A nanobody against a Ner winged helix-turn-helix protein

The nanobody covers one face of a helix near the target's N-terminus, together with the loop that follows it. The target is a Ner winged helix-turn-helix DNA-binding domain-containing protein from Desulfuromonas.

Target sequence: MAEQEVTPQTPLEIKIALMRKNCLQADIARTCEVSRSHVNRVIQGNVVSDRVQRQIASEIGYPVEEVFPDRYPASGPGPRVQPVEHRAAS

Starting nanobody: QVQLQESGGGLVQAGGSLRLSCKASGILVRDVSMTWYRQAPGKERELVALINRSGRILTVDSVKGRFTISRDNVQNTVYLEMNNLKPEDTAVYYCNAYDERLGLDYWGQGTQVTVSS

In silico complex, binder last:
Amino acid sequence: MAEQEVTPQTPLEIKIALMRKNCLQADIARTCEVSRSHVNRVIQGNVVSDRVQRQIASEIGYPVEEVFPDRYPASGPGPRVQPVEHRAAS
Amino acid sequence: QVQLQESGGGLVQAGGSLRLSCKASGILVRDVSMTWYRQAPGKERELVALINRSGRILTVDSVKGRFTISRDNVQNTVYLEMNNLKPEDTAVYYCNAYDERLGLDYWGQGTQVTVSS
Repeated sequence: MAEQEVTPQTPLEIKIALMRKNCLQADIARTCEVSRSHVNRVIQGNVVSDRVQRQIASEIGYPVEEVFPDRYPASGPGPRVQPVEHRAAS
Repeated sequence: QVQLQESGGGLVQAGGSLRLSCKASGILVRDVSMTWYRQAPGKERELVALINRSGRILTVDSVKGRFTISRDNVQNTVYLEMNNLKPEDTAVYYCNAYDERLGLDYWGQGTQVTVSS
């Protein structure tokens, strides 16, 4: 049984979580076919990238909506509106 | 049984140096992520430096250039070399081991570092 952990959300928390999983930002960059500086800017919250944010969340083992709550709809009890449609440009 | 034992803390004047040690047993430091945290009175515990099993290092900005994490796989020990110490570095320093295979954290008891003006 895992103890309840604080979901990484700040840039430092995300970097620590990646390091603890032995995952380099360069590994994220390679998988997502972007530069390492692009991955860093996404971690810092300066750039939004669905592909990179989902890959980060996957590597550190948390739902993407918990790691990047500003970008993704809350998955709380009953949404106030119908489910959000995915972006056409993904 | 995993155990982490910190040592090397003490009282030092500002500008001085200390070297903390974290001796591990029951795990190999080369196989896990090793981290130094610190906690000052009335503050939350904060990461100071991390070395993962691939040898990559993360050091927080407030101590970058002054503190160096390293590990000795033969002695199964992780170190924190602290130079140019400042009173704001005063805290209990904790060693943490994270085994990603098990998803488990292990903690030492902590060692006190006190930096006087």

Numbering runs sequentially along each chain, without an antibody scheme. At the start, the binder's Leu47, Leu50 and Leu58 cover a hydrophobic patch formed by target Leu12, Ile16 and Met19. Asn52 and Ser54 in CDR2 hydrogen-bond to target Asn22, while CDR3 meets target Arg20 and Lys21.

All structures and outcomes here are computed, with a score for the modelled interface deciding each comparison in place of an experiment. Each candidate is built on and compared with the best design so far, called the template.

1. Asparagine 52 to leucine with tyrosine 98 to serine is predicted to bind far worse. In the template, Asn52 hydrogen-bonds to target Asn22 and the Met19 backbone, and Tyr98 lies against target Arg20. The candidate has no reliable pose, but a leucine side chain cannot make those bonds, and serine offers little of the ring's surface.

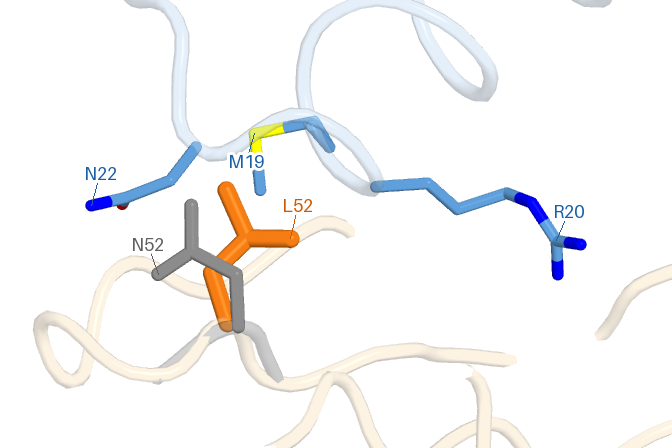
Asparagine 52 to leucine, overlaid on the template's pose near target Met19, Arg20 and Asn22, with the old side chain gray, the new one orange and target residues blue. The close-ups each come from a single predicted structure, whose polar contacts are dashed; only those that persist from model to model count as bonds in the text.

2. With serine 33 to tyrosine and asparagine 96 to leucine, predicted affinity decreases sharply. Both original residues, in CDR1 and CDR3 respectively, only graze target Arg20. Larger side chains may crowd that arginine, although the modelled complex is too uncertain to show it.

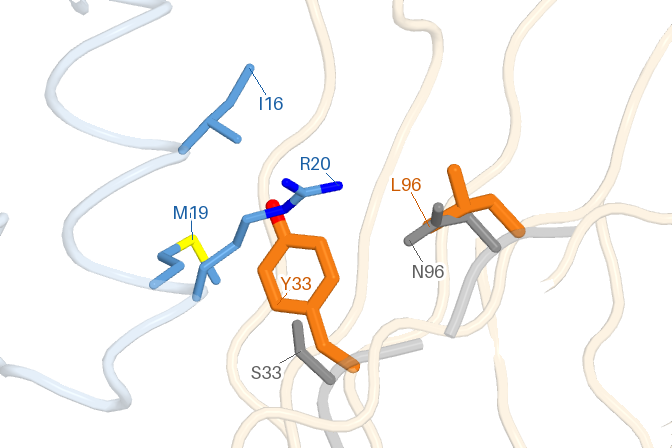
Serine 33 to tyrosine and asparagine 96 to leucine, with target Ile16, Met19 and Arg20.

3. Serine 33 to tyrosine, leucine 50 to tyrosine, arginine 53 to alanine and isoleucine 57 to methionine are together computed to be strongly unfavorable. The template rests Leu50 on target Met19 and Arg53 on target Asn22, whereas the candidate cannot be placed with confidence. Two new rings near target Met19 and Arg20 may be too bulky.

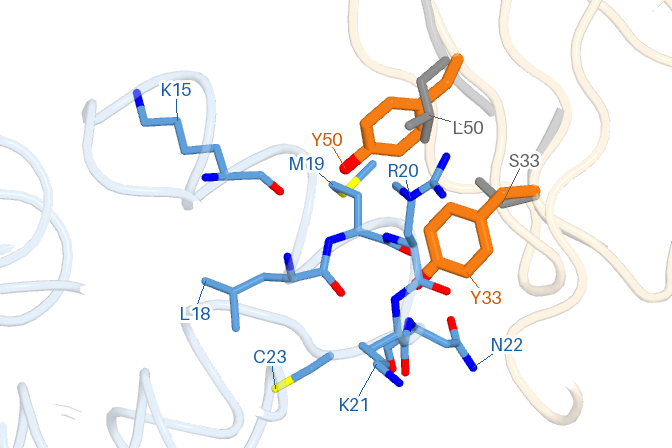
Leucine 50 and serine 33 each to tyrosine, overlaid on the template's pose near target Met19, Arg20 and Asn22.

4. Asparagine 52 to aspartate, leucine 58 to tyrosine and tyrosine 98 to proline are predicted to impair binding severely. No dependable pose emerges, and each replacement is suspect. Aspartate lacks the amide's hydrogen-bond donor, tyrosine may not fit where Leu58 meets target Leu12, Lys15 and Met19, and proline removes the aromatic ring beside target Arg20.

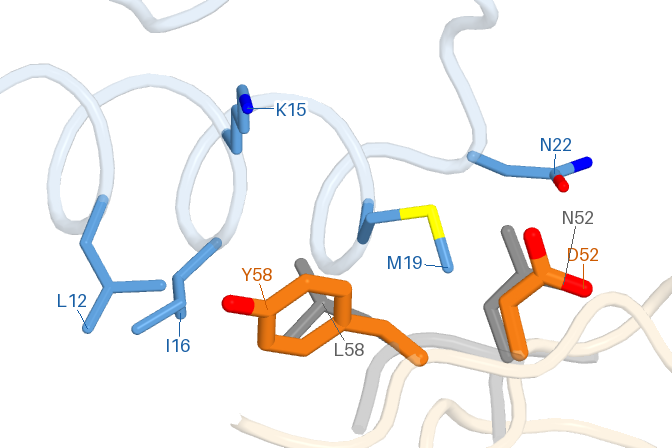
Leucine 58 to tyrosine and asparagine 52 to aspartate, overlaid on the template's pose near target Leu12, Met19 and Asn22.

5. The candidate carrying asparagine 52 to alanine and leucine 58 to arginine is far inferior by the score. Its contacts cannot be read reliably. Alanine gives up the side-chain hydrogen bonds and arginine brings a charge to the hydrophobic patch, so either could be responsible.

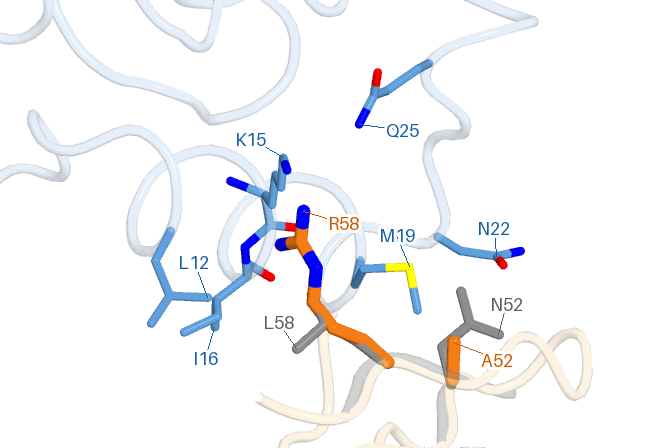
Leucine 58 to arginine and asparagine 52 to alanine, overlaid on the template's pose near target Leu12, Lys15, Met19 and Asn22.

6. Serine 33 to alanine with arginine 56 to glutamate is predicted to bind better, and becomes the template. Ala33 brushes target Arg20 as serine did. Arg56 lay against target Met19 and Leu24, and Glu56 retains Leu24. Ser54 gains a backbone hydrogen bond to target Asn22, while Asn52 loses its packing against Met19. Removing a positive charge near a basic surface may help, though neither replacement is tested alone.

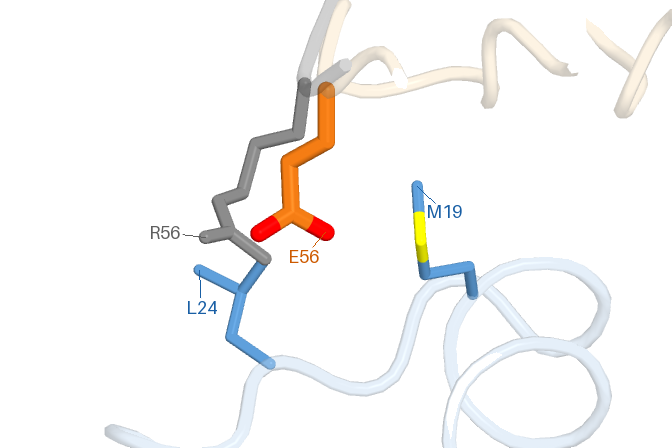
Arginine 56 to glutamate, with target Met19 and Leu24.

7. After arginine 53 to proline, isoleucine 57 to glutamate and leucine 104 to valine, predicted affinity increases, and all three are carried forward. The contacts do not explain the gain: position 53 still lies against target Asn22, 57 skims target Met19, and 104 has no lasting partner. Proline may stiffen CDR2, or the lower net charge may suit this surface.

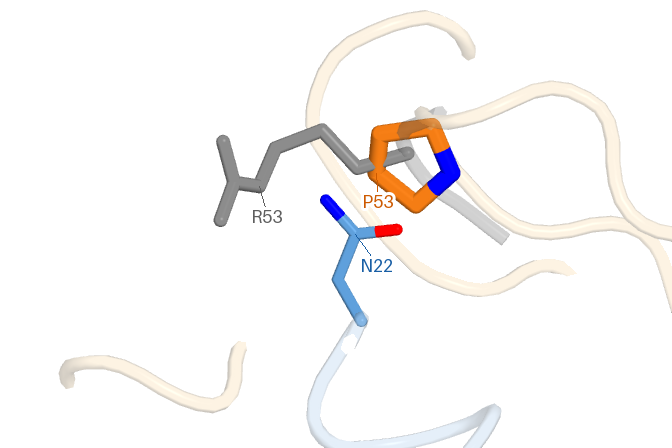
Arginine 53 to proline, with target Asn22.

8. Alanine 33 to leucine, serine 54 to leucine, glutamate 100 to aspartate and aspartate 105 to serine are computed to be unfavorable. Ala33 sits against target Arg20 in this template, and Leu33 reaches Met19 as well. Leu54 meets target Asn22 and Leu24, and Asp100 forms a salt bridge with target Lys21. However, Ser54's hydrogen bonds to Asn22 and Asp105's salt bridge to Arg20 disappear, and these losses probably outweigh the new contacts.

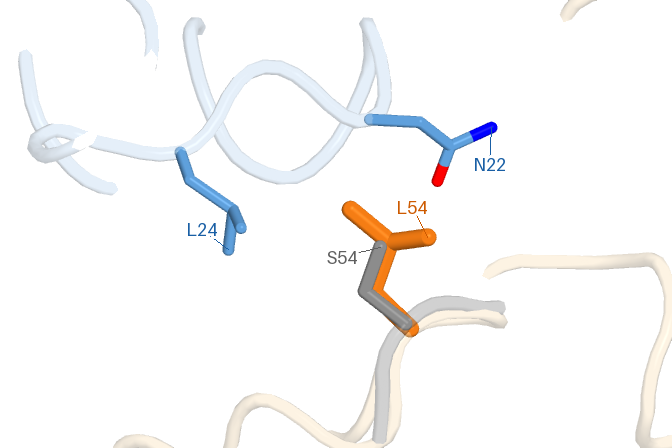
Serine 54 to leucine, with target Asn22 and Leu24.

9. Combining asparagine 52 to glutamate, glutamate 56 to proline and glutamate 100 to threonine greatly decreases predicted affinity. The binder's placement becomes uncertain. Glutamate is longer than Asn52 and cannot donate its hydrogen bonds, while proline may distort CDR2 where the template's Glu56 covers target Met19 and Leu24.

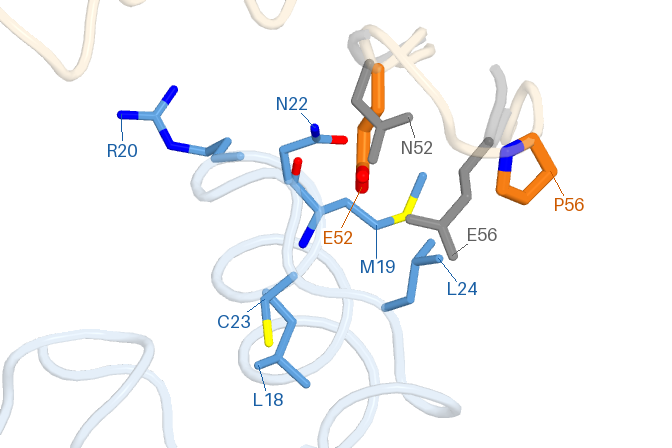
Asparagine 52 to glutamate and glutamate 56 to proline, overlaid on the template's pose near target Met19, Asn22 and Leu24.

10. Glutamate 57 to methionine, glutamate 100 to serine, leucine 102 to isoleucine and glycine 103 to aspartate are predicted to improve binding, giving a new template. Ser100 stays against target Lys21, Asp103 lightly touches that lysine, and Tyr98 gains a hydrogen bond to it. Positions 57 and 102 remain peripheral, and Leu58 loses contact with target Ile16. A better arrangement around Lys21 plausibly explains the gain, which belongs to the set as a whole.

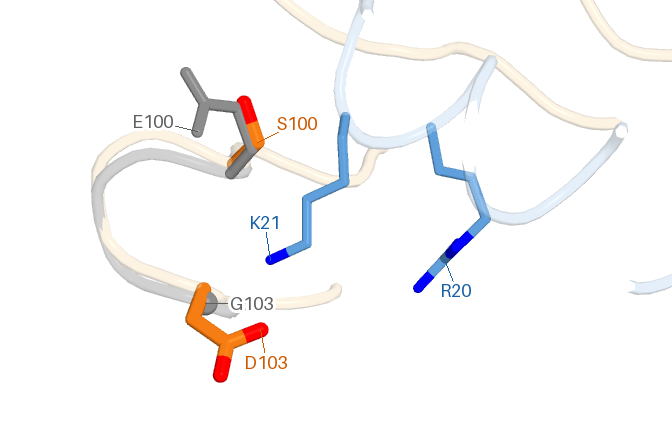
Glutamate 100 to serine and glycine 103 to aspartate, with target Arg20 and Lys21.

11. With alanine 33 to glutamate, asparagine 52 to glutamine, glutamate 56 to serine and aspartate 105 to tryptophan, the candidate is predicted to bind much worse. It finds no convincing pose. Tryptophan cannot replace the salt bridge to target Arg20, and glutamine, although still an amide, may be too long to reproduce Asn52's bonds.

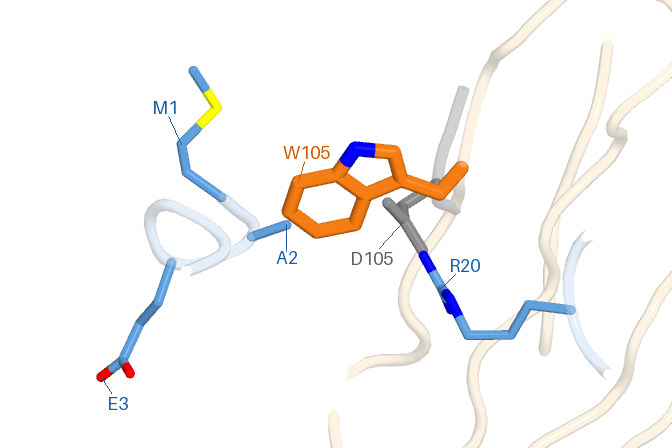
Aspartate 105 to tryptophan, overlaid on the template's pose near target Met1, Ala2, Glu3 and Arg20.

12. Proline 53 to arginine with isoleucine 102 to leucine is inferior by the score. Both restore starting residues, and the contacts reveal no cause: position 53 still meets target Asn22, and 102 has no consistent contact. Taken with candidate 7, this suggests a preference for proline over arginine at 53, without isolating it.

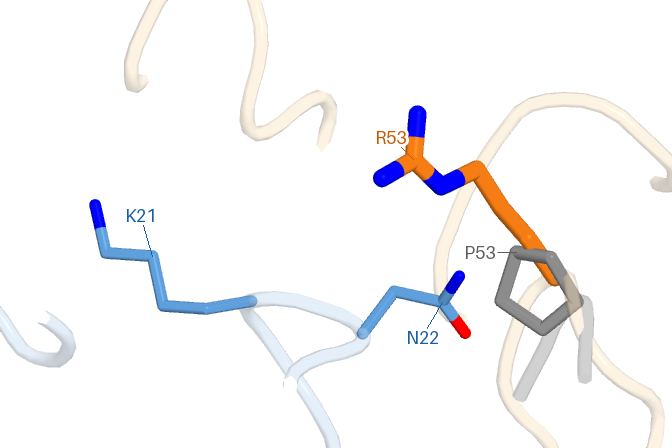
Proline 53 to arginine, with target Lys21 and Asn22.

13. Glutamate 56 to glutamine, methionine 57 to isoleucine and serine 100 to proline leave predicted affinity about the same, so the template stays. Gln56 covers target Met19 and Leu24, Ile57 grazes Met19, and Pro100 meets target Lys21, all as before. Leu58 regains target Ile16. Unless opposing effects cancel, neither a negative charge at 56 nor a hydroxyl at 100 is essential.

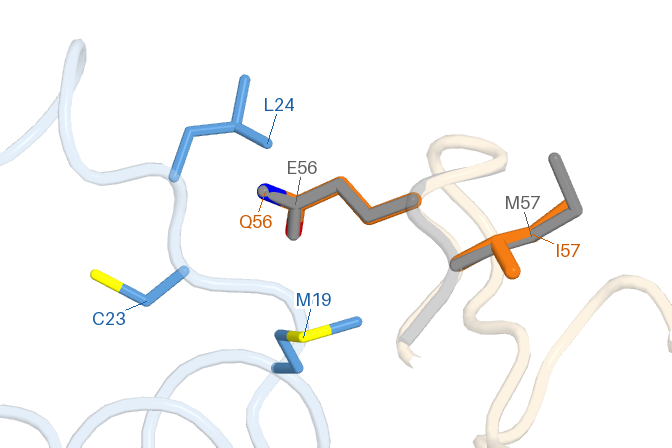
Glutamate 56 to glutamine and methionine 57 to isoleucine, with target Met19, Cys23 and Leu24.

14. Alanine 33 to arginine, asparagine 96 to threonine and aspartate 105 to tyrosine are computed to be highly unfavorable. All three positions border target Arg20 in the template. With no trustworthy pose, the likely explanation comes from chemistry: that arginine loses its acidic partner and may acquire a positively charged neighbor.

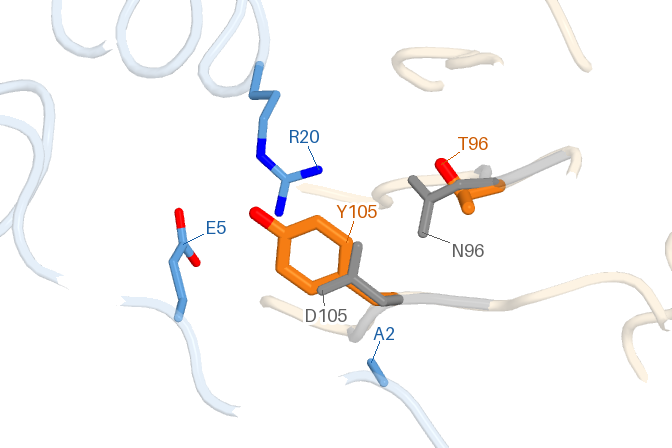
Aspartate 105 to tyrosine and asparagine 96 to threonine, overlaid on the template's pose near target Ala2, Glu5 and Arg20.

15. Asparagine 52 to glycine, glutamate 56 to serine and leucine 58 to lysine bring a large decrease in predicted affinity. The complex is poorly defined. All three original residues contact target Met19, so the candidate probably weakens that region in several ways, deleting an amide, shortening a covering side chain and putting a charge at a nonpolar contact.

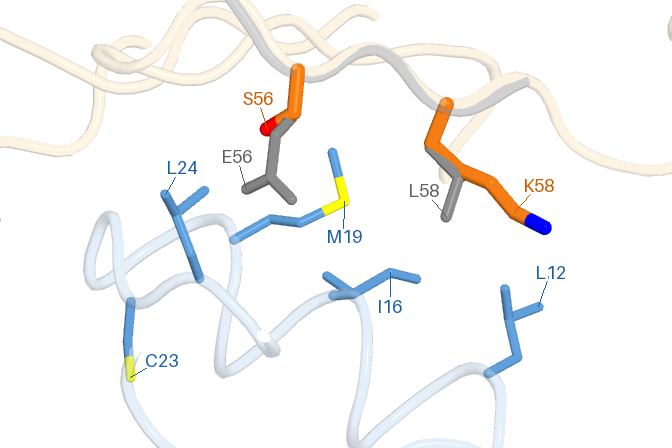
Leucine 58 to lysine and glutamate 56 to serine, overlaid on the template's pose near target Leu12, Met19 and Leu24.

16. Alanine 33 to proline, proline 53 to leucine and tyrosine 98 to glutamate are predicted to impair binding greatly. No reliable arrangement is found. Glutamate might seem suited to target Arg20 and Lys21, but Tyr98 supplies both a broad surface for the former and a hydrogen bond to the latter. Adding one proline and removing another may also reshape the loops.

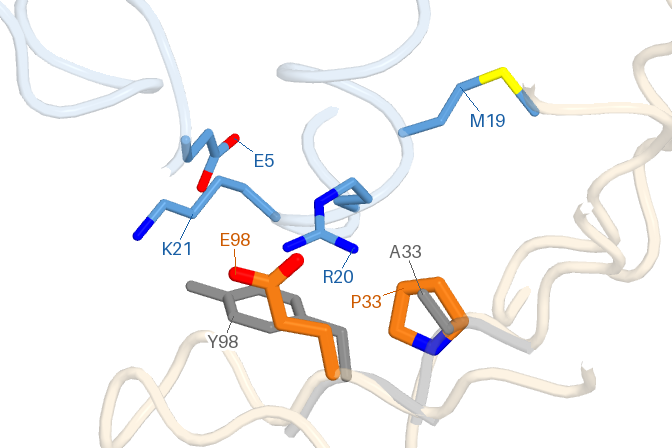
Tyrosine 98 to glutamate and alanine 33 to proline, overlaid on the template's pose near target Met19, Arg20 and Lys21.

17. With leucine 58 to tyrosine, tyrosine 98 to arginine and serine 100 to arginine, the candidate is far inferior by the score. Its pose is unresolved. The new arginines would face target Arg20 and Lys21, where repulsion is plausible, and Tyr58 may crowd target Leu12 and Met19.

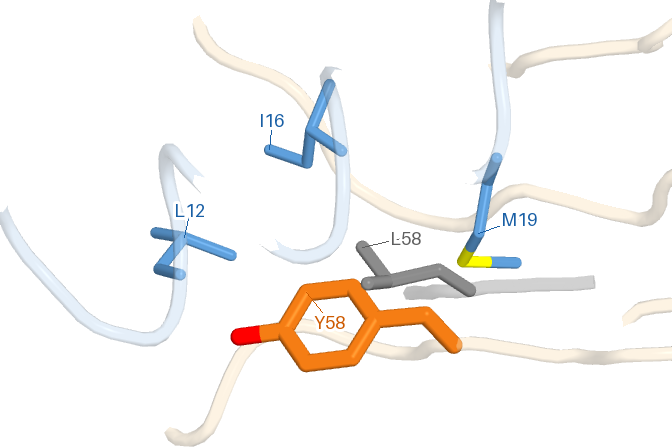
Leucine 58 to tyrosine, with target Leu12, Ile16 and Met19.

The best design overall is candidate 10, which has a confidently modelled interface and is predicted to bind far better than the start. It differs from the starting nanobody by Ala33, Pro53, Glu56, Met57, Ser100, Ile102, Asp103 and Val104.

Final nanobody: QVQLQESGGGLVQAGGSLRLSCKASGILVRDVAMTWYRQAPGKERELVALINPSGEMLTVDSVKGRFTISRDNVQNTVYLEMNNLKPEDTAVYYCNAYDSRIDVDYWGQGTQVTVSS

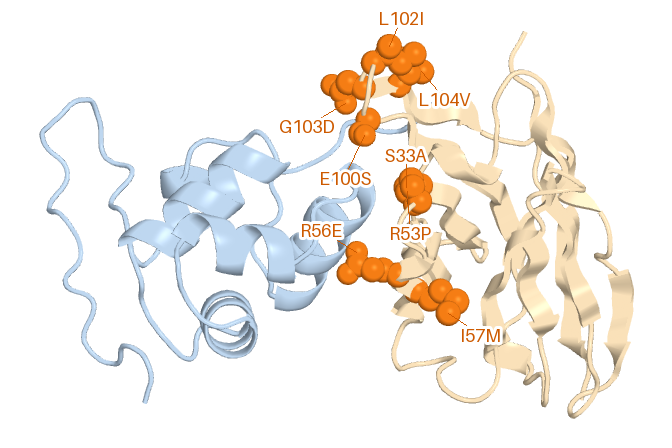
The final complex, with the target pale blue, the binder pale orange and side chains that differ from the start as orange spheres.

The predictions favor a binder that meets the helix with aliphatic side chains: Leu47 on target Ile16, Leu50 on target Met19, and Leu58 on target Leu12 and Met19. Where the helix ends, they favor short polar residues, with Asn52 bonding to the target's Met19 backbone and Asn22, and Ser54 also holding Asn22. Proline suits position 53, and either glutamate or glutamine appears acceptable at 56. At the target's basic pair, the favored arrangement has Tyr98 engaging both Arg20 and Lys21, Asp105 pairing with Arg20, and a small residue such as alanine at 33.

The predictions argue against replacing Asn52 or Tyr98, adding bulk at 33, putting aromatic or basic residues at 58, or bringing positive charge toward target Arg20 and Lys21. They also disfavor trading the polar bonds of Ser54 and Asp105 for extra packing. Because every candidate combines replacements, each of these preferences is an inference from the pattern across candidates.